One glutamate, set in a loop beside a tyrosine, meets all three binding loops of our starting nanobody. It belongs to the target, the divalent-cation tolerance protein CutA from a Candidatus Diapherotrites archaeon.

Target: MPAMSLIYSTFGSQETAEKTAKKLLEKRLIACAVFLPASSMYWWKGKLESAQEVILLAKTPKSKSVNVRAELEKIHPYETPCVLEIPASANAGYFKWLVKETALPQKPKKK

Starting binder: QVQLQESGGGLVQPGGSLRLSCAASGSDSDVGIMGWYRQVPGKERELVATIKRSGNTKFADSARGRFTISRGNAKNTVYLQMNNLKPEDTAVYYCWSGPLIHPVHETWGQGTQVTVSS

Here is the predicted structure of the unmutated complex.
């Protein structure tokens, strides 16, 4: 089965999620980014807090997952971000597209 | 609550250097990723550089190679060394302290003016 990874990470806003995803796309580390608004609850310093977040689901071949997660952790605006891999199997046509888009050369940087 | 105090801005000639400093108040455990943004009037605030507690850094393309960012031993102070300054670097520079693990309001300094003119 064609093996791919869904890379899950959370952000405080759509803007920061999009900026981060754009960098990953430009580096050809991921082929696709999906954004989902979310509410979360968690313990923080002994108090139960709630937040509005944006979930990034990034799609990449399994073979690139380690590199994607390393880069995402590096560029993420949080000190210790959530960066998870969820293994998945793709239908053949979609997997072929995914591999093609992540195998293309990076765009040259201006100046 | 983390509060930020900036210093080091000023007037400098093209090709010159400046070192910006920022000290964060509060517990060291409350301070994670820190950095600098800048704003030219009429434009959006843009990233210059960030540094995590680990020492991992990120730079805007315009700053890469000319600027360096570092943290003090206590992790609550960050420095931006700006070399080979150009007129395009003229802006208000804001210290920034970002979220730790969960979304929390980011904290900004009051800003310090950097002016590069001949």
């Amino acid at each position: 089965m064609p093996a791919m990874s869904l890379i899950y990470s959370t952000f405080g806003s759509q803007e920061t999620a999009e900026k981060t995803a754009k960098k990953l796309l430009e580096k050809r580390l991921i082929a696709c980014a999906v954004f989902l608004p979310a509410s979360s609850m968690y313990w923080w310093k002994g108090k139960l807090e709630s937040a509005q977040e944006v979930i990034l689901l990034a799609k990449t071949p399994k073979s690139k997952s380690v590199n994607v997660r390393a880069e995402l952790e590096k560029i993420h605006p949080y000190e210790t971000p959530c960066v998870l891999e969820i293994p998945a199997s793709a239908n053949a046509g979609y997997f072929k597209w995914l591999v093609k888009e992540t195998a293309l050369p990076q765009k040259p940087k201006k100046k | 609550q983390v509060q930020l105090q900036e210093s080091g801005g000023g007037l400098v000639q093209p090709g010159g250097s400046l070192r910006l400093s920022c000290a964060a108040s509060g517990s060291d455990s409350d301070v994670g990723i820190m950095g600098w943004y800048r704003q030219v009037p009429g434009k959006e605030r843009e990233l210059v550089a960030t540094i995590k507690r680990s020492g991992n850094t990120k730079f805007a393309d315009s700053a890469r190679g000319r600027f360096t960012i570092s943290r003090g031993n206590a992790k609550n102070t960050v420095y931006l060394q700006m070399n080979n300054l150009k007129p395009e670097d003229t802006a208000v520079y804001y210290c920034w302290s970002g979220p730790l693990i969960h979304p929390v309001h980011e904290t900004w300094g009051q800003g310090t003016q950097v002016t590069v003119s001949s």

That glutamate is Glu79, numbering each chain sequentially rather than by an antibody scheme. Every structure and outcome here is computed, and none is confirmed by experiment. Each mutant is made from the best binder so far, the reference, and compared with it. Mutated residues are always the binder's, and their contact partners the target's.

Problem. Ile33 in CDR1 touches target Pro77 and Glu79, while Pro99 in CDR3 rests on Tyr78 and pairs backbones with Glu79. Do I33F and P99S make a better or a worse binder?

Solution. A far worse one, by prediction. No reliable pose emerges, so contacts cannot tell us which mutation is responsible.

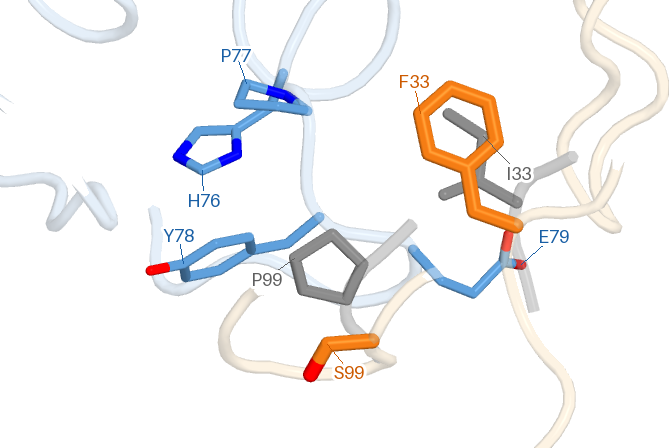
I33F and P99S, old side chains gray and new ones orange, with target residues His76 to Glu79 in blue. These views use one predicted model apiece and draw its polar contacts as dashes; the discussion ignores those that don't recur across predictions.

Problem. Thr57 has no steady partner, Pro99 touches Tyr78, and Leu100 lies against Trp44 and Glu79. What do T57I, P99L and L100A do to the complex?

Solution. They greatly weaken it in the model, leaving its arrangement uncertain. Perhaps CDR3 loses its backbone pairing with the target.

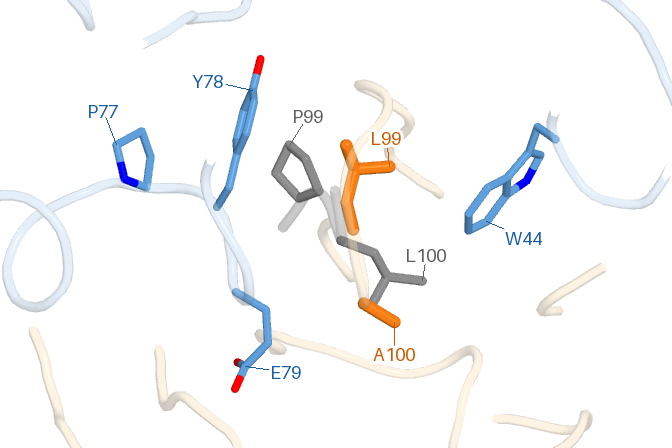
P99L and L100A near target Trp44, Tyr78 and Glu79.

Problem. Trp96 only grazes target Pro77. Does W96V make a weaker binder?

Solution. Yes, it is predicted weaker, with no dependable pose. The tryptophan may support the shape of the binder's own loop.

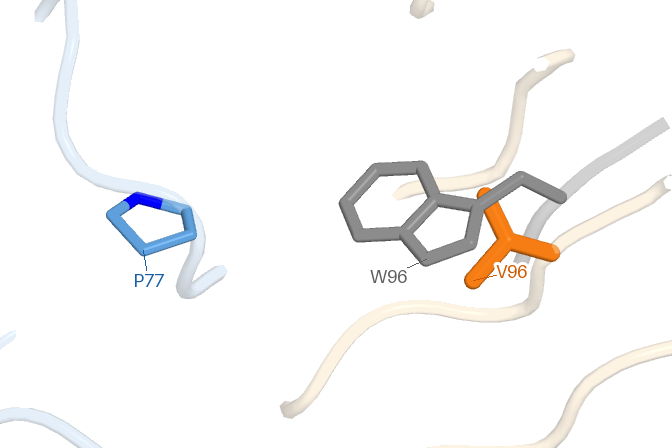
W96V beside target Pro77.

Problem. Lys58 in CDR2 touches target Ile75, hydrogen-bonds to its backbone and sits near Lys23. Is the binder better or worse with K58N?

Solution. Better, as modelled, and this becomes the reference. Asn58 loses the hydrogen bond but still touches Ile75, and probably benefits from ending the repulsion between two lysines.

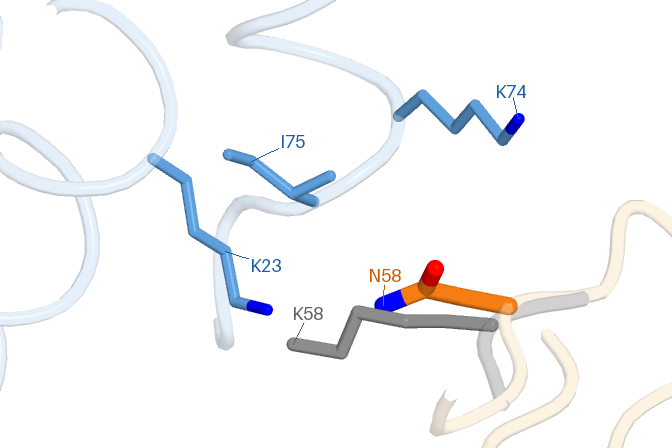
K58N with target Lys23, Lys74 and Ile75.

Problem. Pro99 touches Tyr78, Ile101 touches Thr80, and His105 hydrogen-bonds to Glu49. How do P99F, I101Y and H105K affect the complex?

Solution. Predicted binding falls sharply, and the binder cannot be placed with confidence. Two new rings may crowd CDR3, though no mutation is isolated.

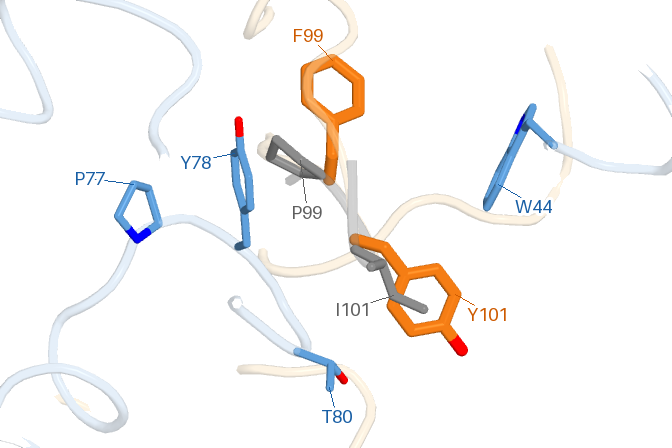
P99F and I101Y near target Trp44, Tyr78 and Thr80.

Problem. Arg53 holds Glu79, Gly98 brushes Pro77, and Pro103 lies on Ala51 and Glu53. Do R53N, G98N and P103G weaken binding?

Solution. Yes, in the prediction. Asn53 keeps its contacts, and Asn98 and Gly103 gain hydrogen bonds, but Pro103's packing disappears and binder Pro99 releases Tyr78 and Glu79. Moving glycine within the loop plausibly changes its shape.

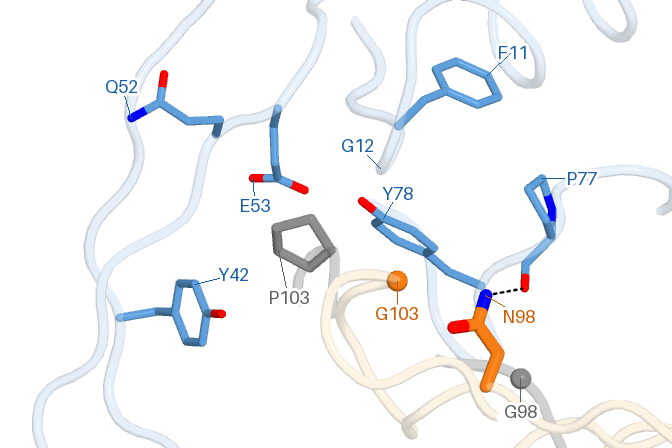
G98N and P103G near target Glu53, Pro77 and Tyr78.

Problem. Gly32 skims Glu79, Asn58 touches Ile75, and His102 lies against Tyr42 and Trp44. Are we better or worse off with G32S, N58T and H102S?

Solution. Neither; predicted binding is comparable, and the reference stays. Thr58 leaves Ile75, while Ser102 hydrogen-bonds to Tyr42 and binder Ile101 reaches both target rings, perhaps compensating.

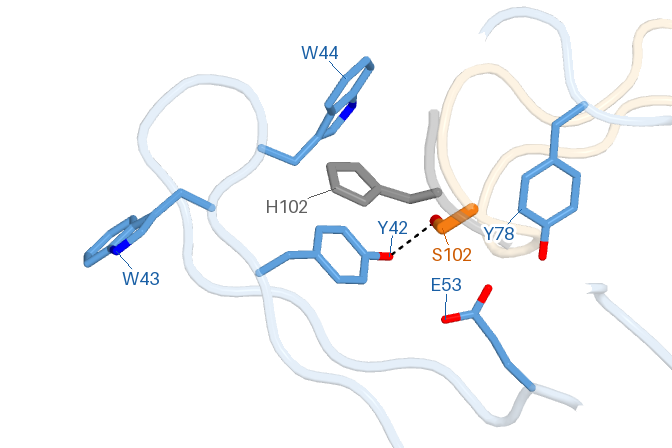
H102S beside target Tyr42 and Trp44.

Problem. Recall that Pro99 rests on Tyr78 and pairs with Glu79. What does P99N alone do to the complex?

Solution. Nothing notable is predicted, and proline stays. Asn99 keeps both contacts, so the ring seems dispensable.

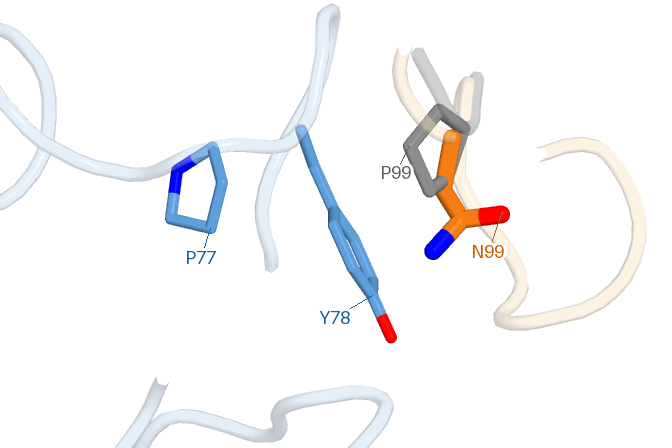
P99N beside target Pro77 and Tyr78.

Problem. Take the same proline, with the same partners. Does P99L make a weaker binder?

Solution. Yes, far weaker by computation, with no trustworthy pose. Leucine is close to asparagine in size, so its shape or nonpolar character may matter. This mutation could suffice to explain the earlier result with T57I and L100A.

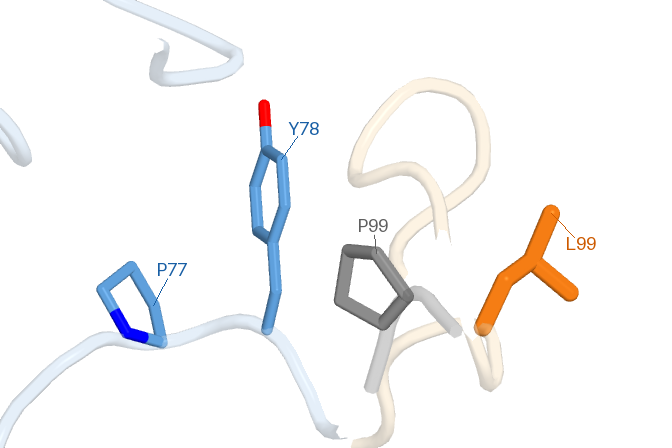
P99L beside target Pro77 and Tyr78.

Problem. Asn58 touches Ile75, Leu100 touches Trp44 and Glu79, and Ile101 touches Thr80. Do N58E, L100G and I101P improve or worsen the binder?

Solution. They worsen predicted binding. Glu58 sits near the like-charged target Glu71, Gly100 keeps only backbone bonds, and Pro101 shifts to Trp44. Repulsion and lost packing could both contribute.

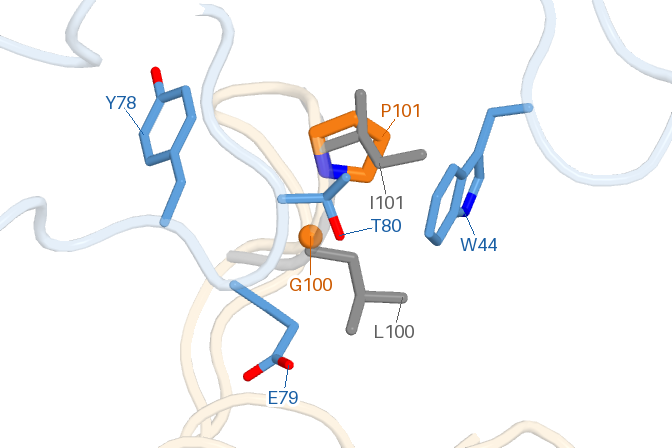
L100G and I101P near target Trp44, Glu79 and Thr80.

Problem. Asp30 in CDR1 forms a salt bridge with target Lys45. What does D30E do to the strength of the complex?

Solution. Nothing notable in the model, so the reference stands. Glu30 keeps the bridge and adds packing against Lys45; apparently either acid serves.

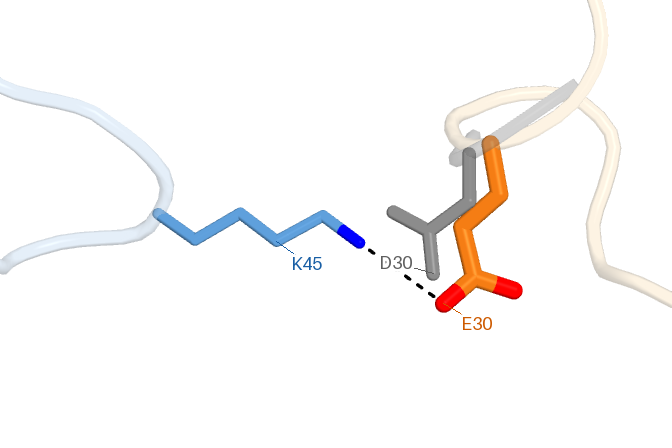
D30E beside target Lys45.

Problem. Asn56 in CDR2 has no lasting contact, and His102 meets Tyr42 and Trp44. Do N56Y and H102Y make a weaker binder?

Solution. No, a stronger one is predicted, and both are carried forward. Tyr56 covers Lys74 and Ile75 on a target helix, while Tyr102 lies against Tyr42 and Glu53. The broad rings probably bury more surface, though we cannot divide the credit.

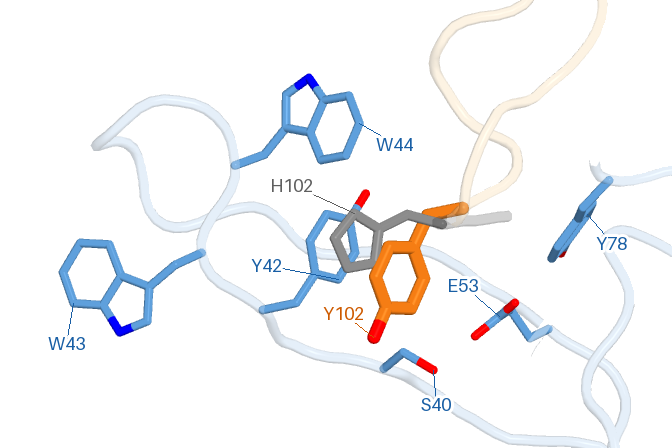
H102Y among target Tyr42, Trp44 and Glu53.

Problem. Gly32 hardly reaches Glu79, Pro99 touches Tyr78, and Pro103 nestles among Gly12, Ala51, Glu53 and Tyr78. Do G32A, P99F and P103D give a better or a worse binder?

Solution. A worse one, as computed. Phe99 keeps proline's contacts here, so bulk can fit. Asp103 retains only Tyr78, and an acid may be unwelcome near target Glu53.

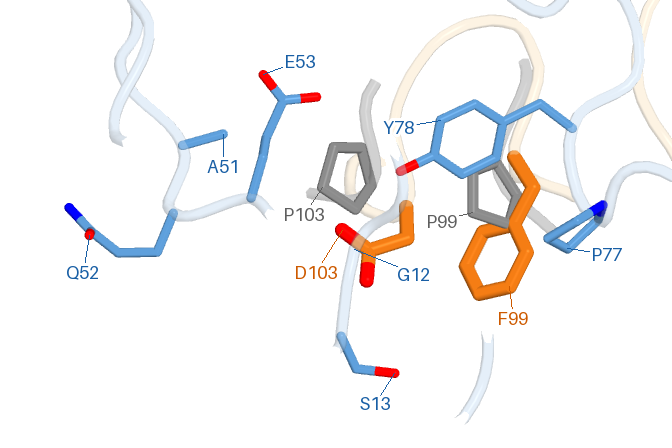
P99F and P103D near target Gly12, Ala51, Glu53 and Tyr78.

Problem. Gly32 brushes Glu79, Tyr56 covers Lys74 and Ile75, and Leu100 meets Trp44 and Glu79. What do G32H, Y56F and L100E do to the complex?

Solution. They are predicted to weaken it. His32 now touches Glu79 and Glu100 adds a hydrogen bond to Thr80, but Phe56 loses Ile75. That loss, or placing an acid beside target Glu79, may outweigh the gains.

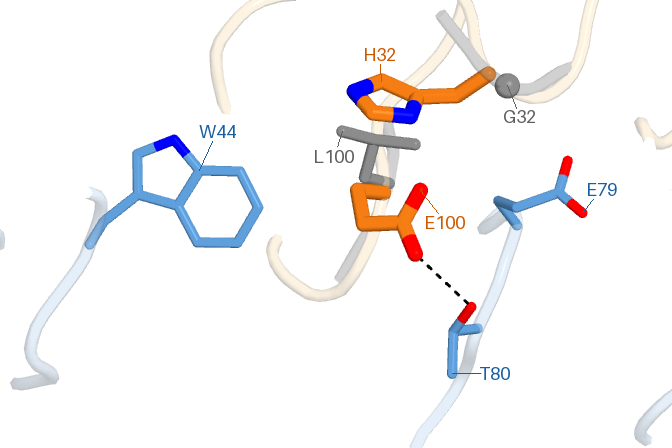
G32H and L100E near target Trp44, Glu79 and Thr80.

Problem. Ile33 bonds through its backbone to Glu79, Leu100 leans on Trp44 and Glu79, and Val104 touches Ala51. Do I33P, L100I and V104N weaken binding?

Solution. No, predicted binding strengthens, and this mutant becomes the reference. Pro33 rests against Glu79, Ile100 keeps the backbone pairing, and Asn104 hydrogen-bonds to Tyr42 and the Ser50 backbone. Stiffer loops and new polar anchoring may share the credit.

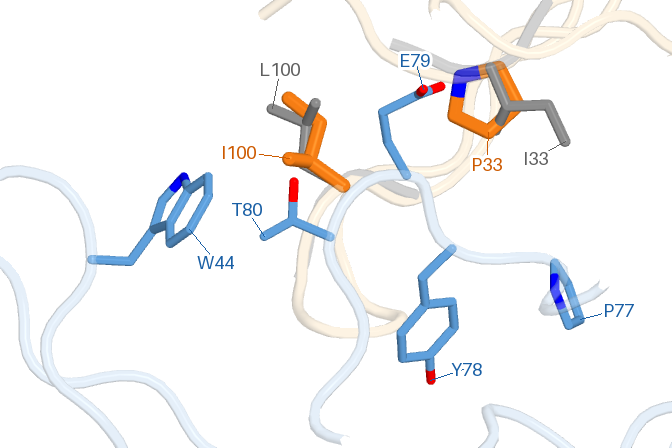
I33P and L100I near target Trp44, Glu79 and Thr80.

Problem. Tyr56 spans target Lys74 and Ile75. Does Y56I make a better or a worse binder?

Solution. Worse, in the model. Ile56 reaches only Lys74, and binder Lys52 loses its bond to that residue's backbone. Tyrosine's reach seems to matter.

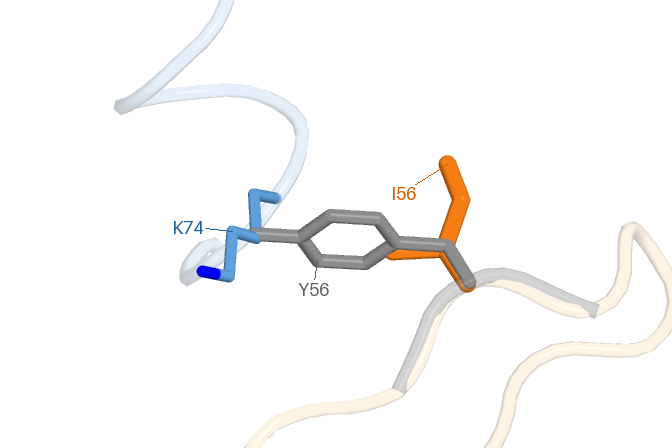
Y56I beside target Lys74, with the old binder laid onto the new pose.

Problem. Asp28 now forms the salt bridge with Lys45, Ile100 pairs with Glu79 and Thr80, and Asn104 bonds to Tyr42 and Ser50. How do D28W, I100L and N104Y change the complex?

Solution. They weaken it, by prediction. Leu100 regains its packing, but Trp28 finds no steady partner, and Tyr104 moves to Ala51 and the Gln52 backbone. The lost polar contacts are plausible causes.

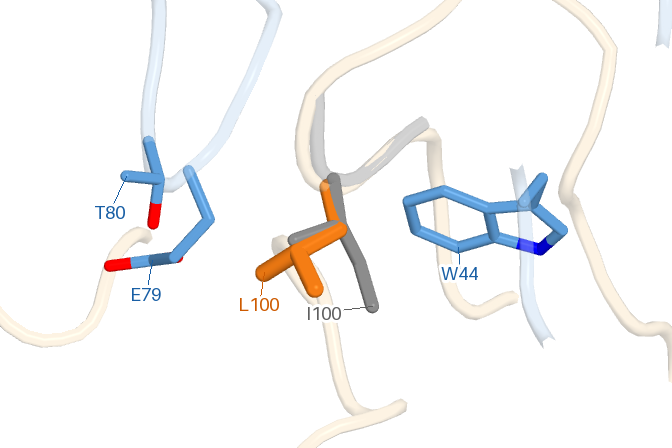
I100L near target Trp44, Glu79 and Thr80.

Problem. Arg53 holds Glu79, Tyr56 covers Lys74 and Ile75, and Ile101 touches Trp44 and Thr80. Do R53K, Y56T and I101L make a weaker binder?

Solution. Yes, weaker as modelled. Lys53 and Leu101 preserve their contacts, but Thr56 misses Ile75, and binder Lys52 again releases Lys74. The resemblance to Y56I points toward position 56 without proving it.

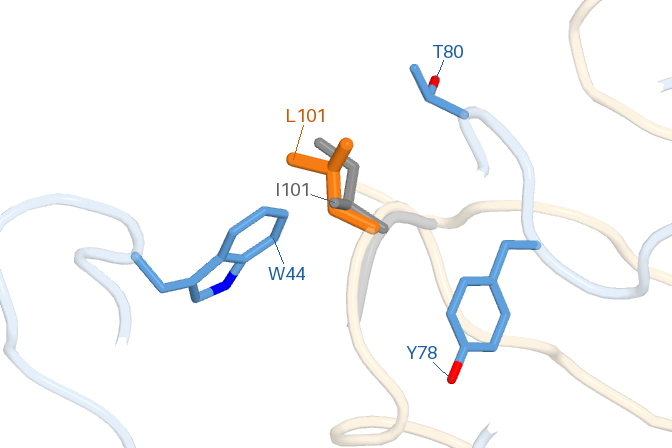
I101L among target Trp44, Tyr78 and Thr80.

The best design overall carries I33P, N56Y, K58N, L100I, H102Y and V104N. It is predicted to bind far better than the starting nanobody, with a confidently modelled interface.

Final binder: QVQLQESGGGLVQPGGSLRLSCAASGSDSDVGPMGWYRQVPGKERELVATIKRSGYTNFADSARGRFTISRGNAKNTVYLQMNNLKPEDTAVYYCWSGPIIYPNHETWGQGTQVTVSS

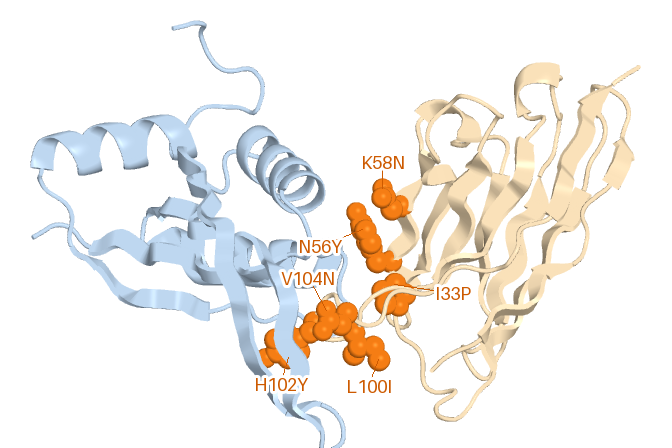
The final complex, target pale blue and binder pale orange, with side chains that differ from the start as orange spheres.

So what does this target want? The predictions favor a binder that surrounds target Glu79, using positions 33 and 52 to 54, while positions 99 and 100 pair backbones with its loop. They favor proline or asparagine at 99, branched nonpolar side chains at 100 and 101, and proline at 103. Against the target helix they favor tyrosine at 56 and a neutral residue at 58. An acid in CDR1 suits target Lys45, and binder Tyr102 and Asn104 suit target Tyr42, although these two, like Pro33, were only introduced alongside other mutations.

The predictions argue most directly against leucine at 99, valine at 96 and isoleucine at 56. More tentatively, they discourage charge at 58, and glycine or an acid at 100 or 103.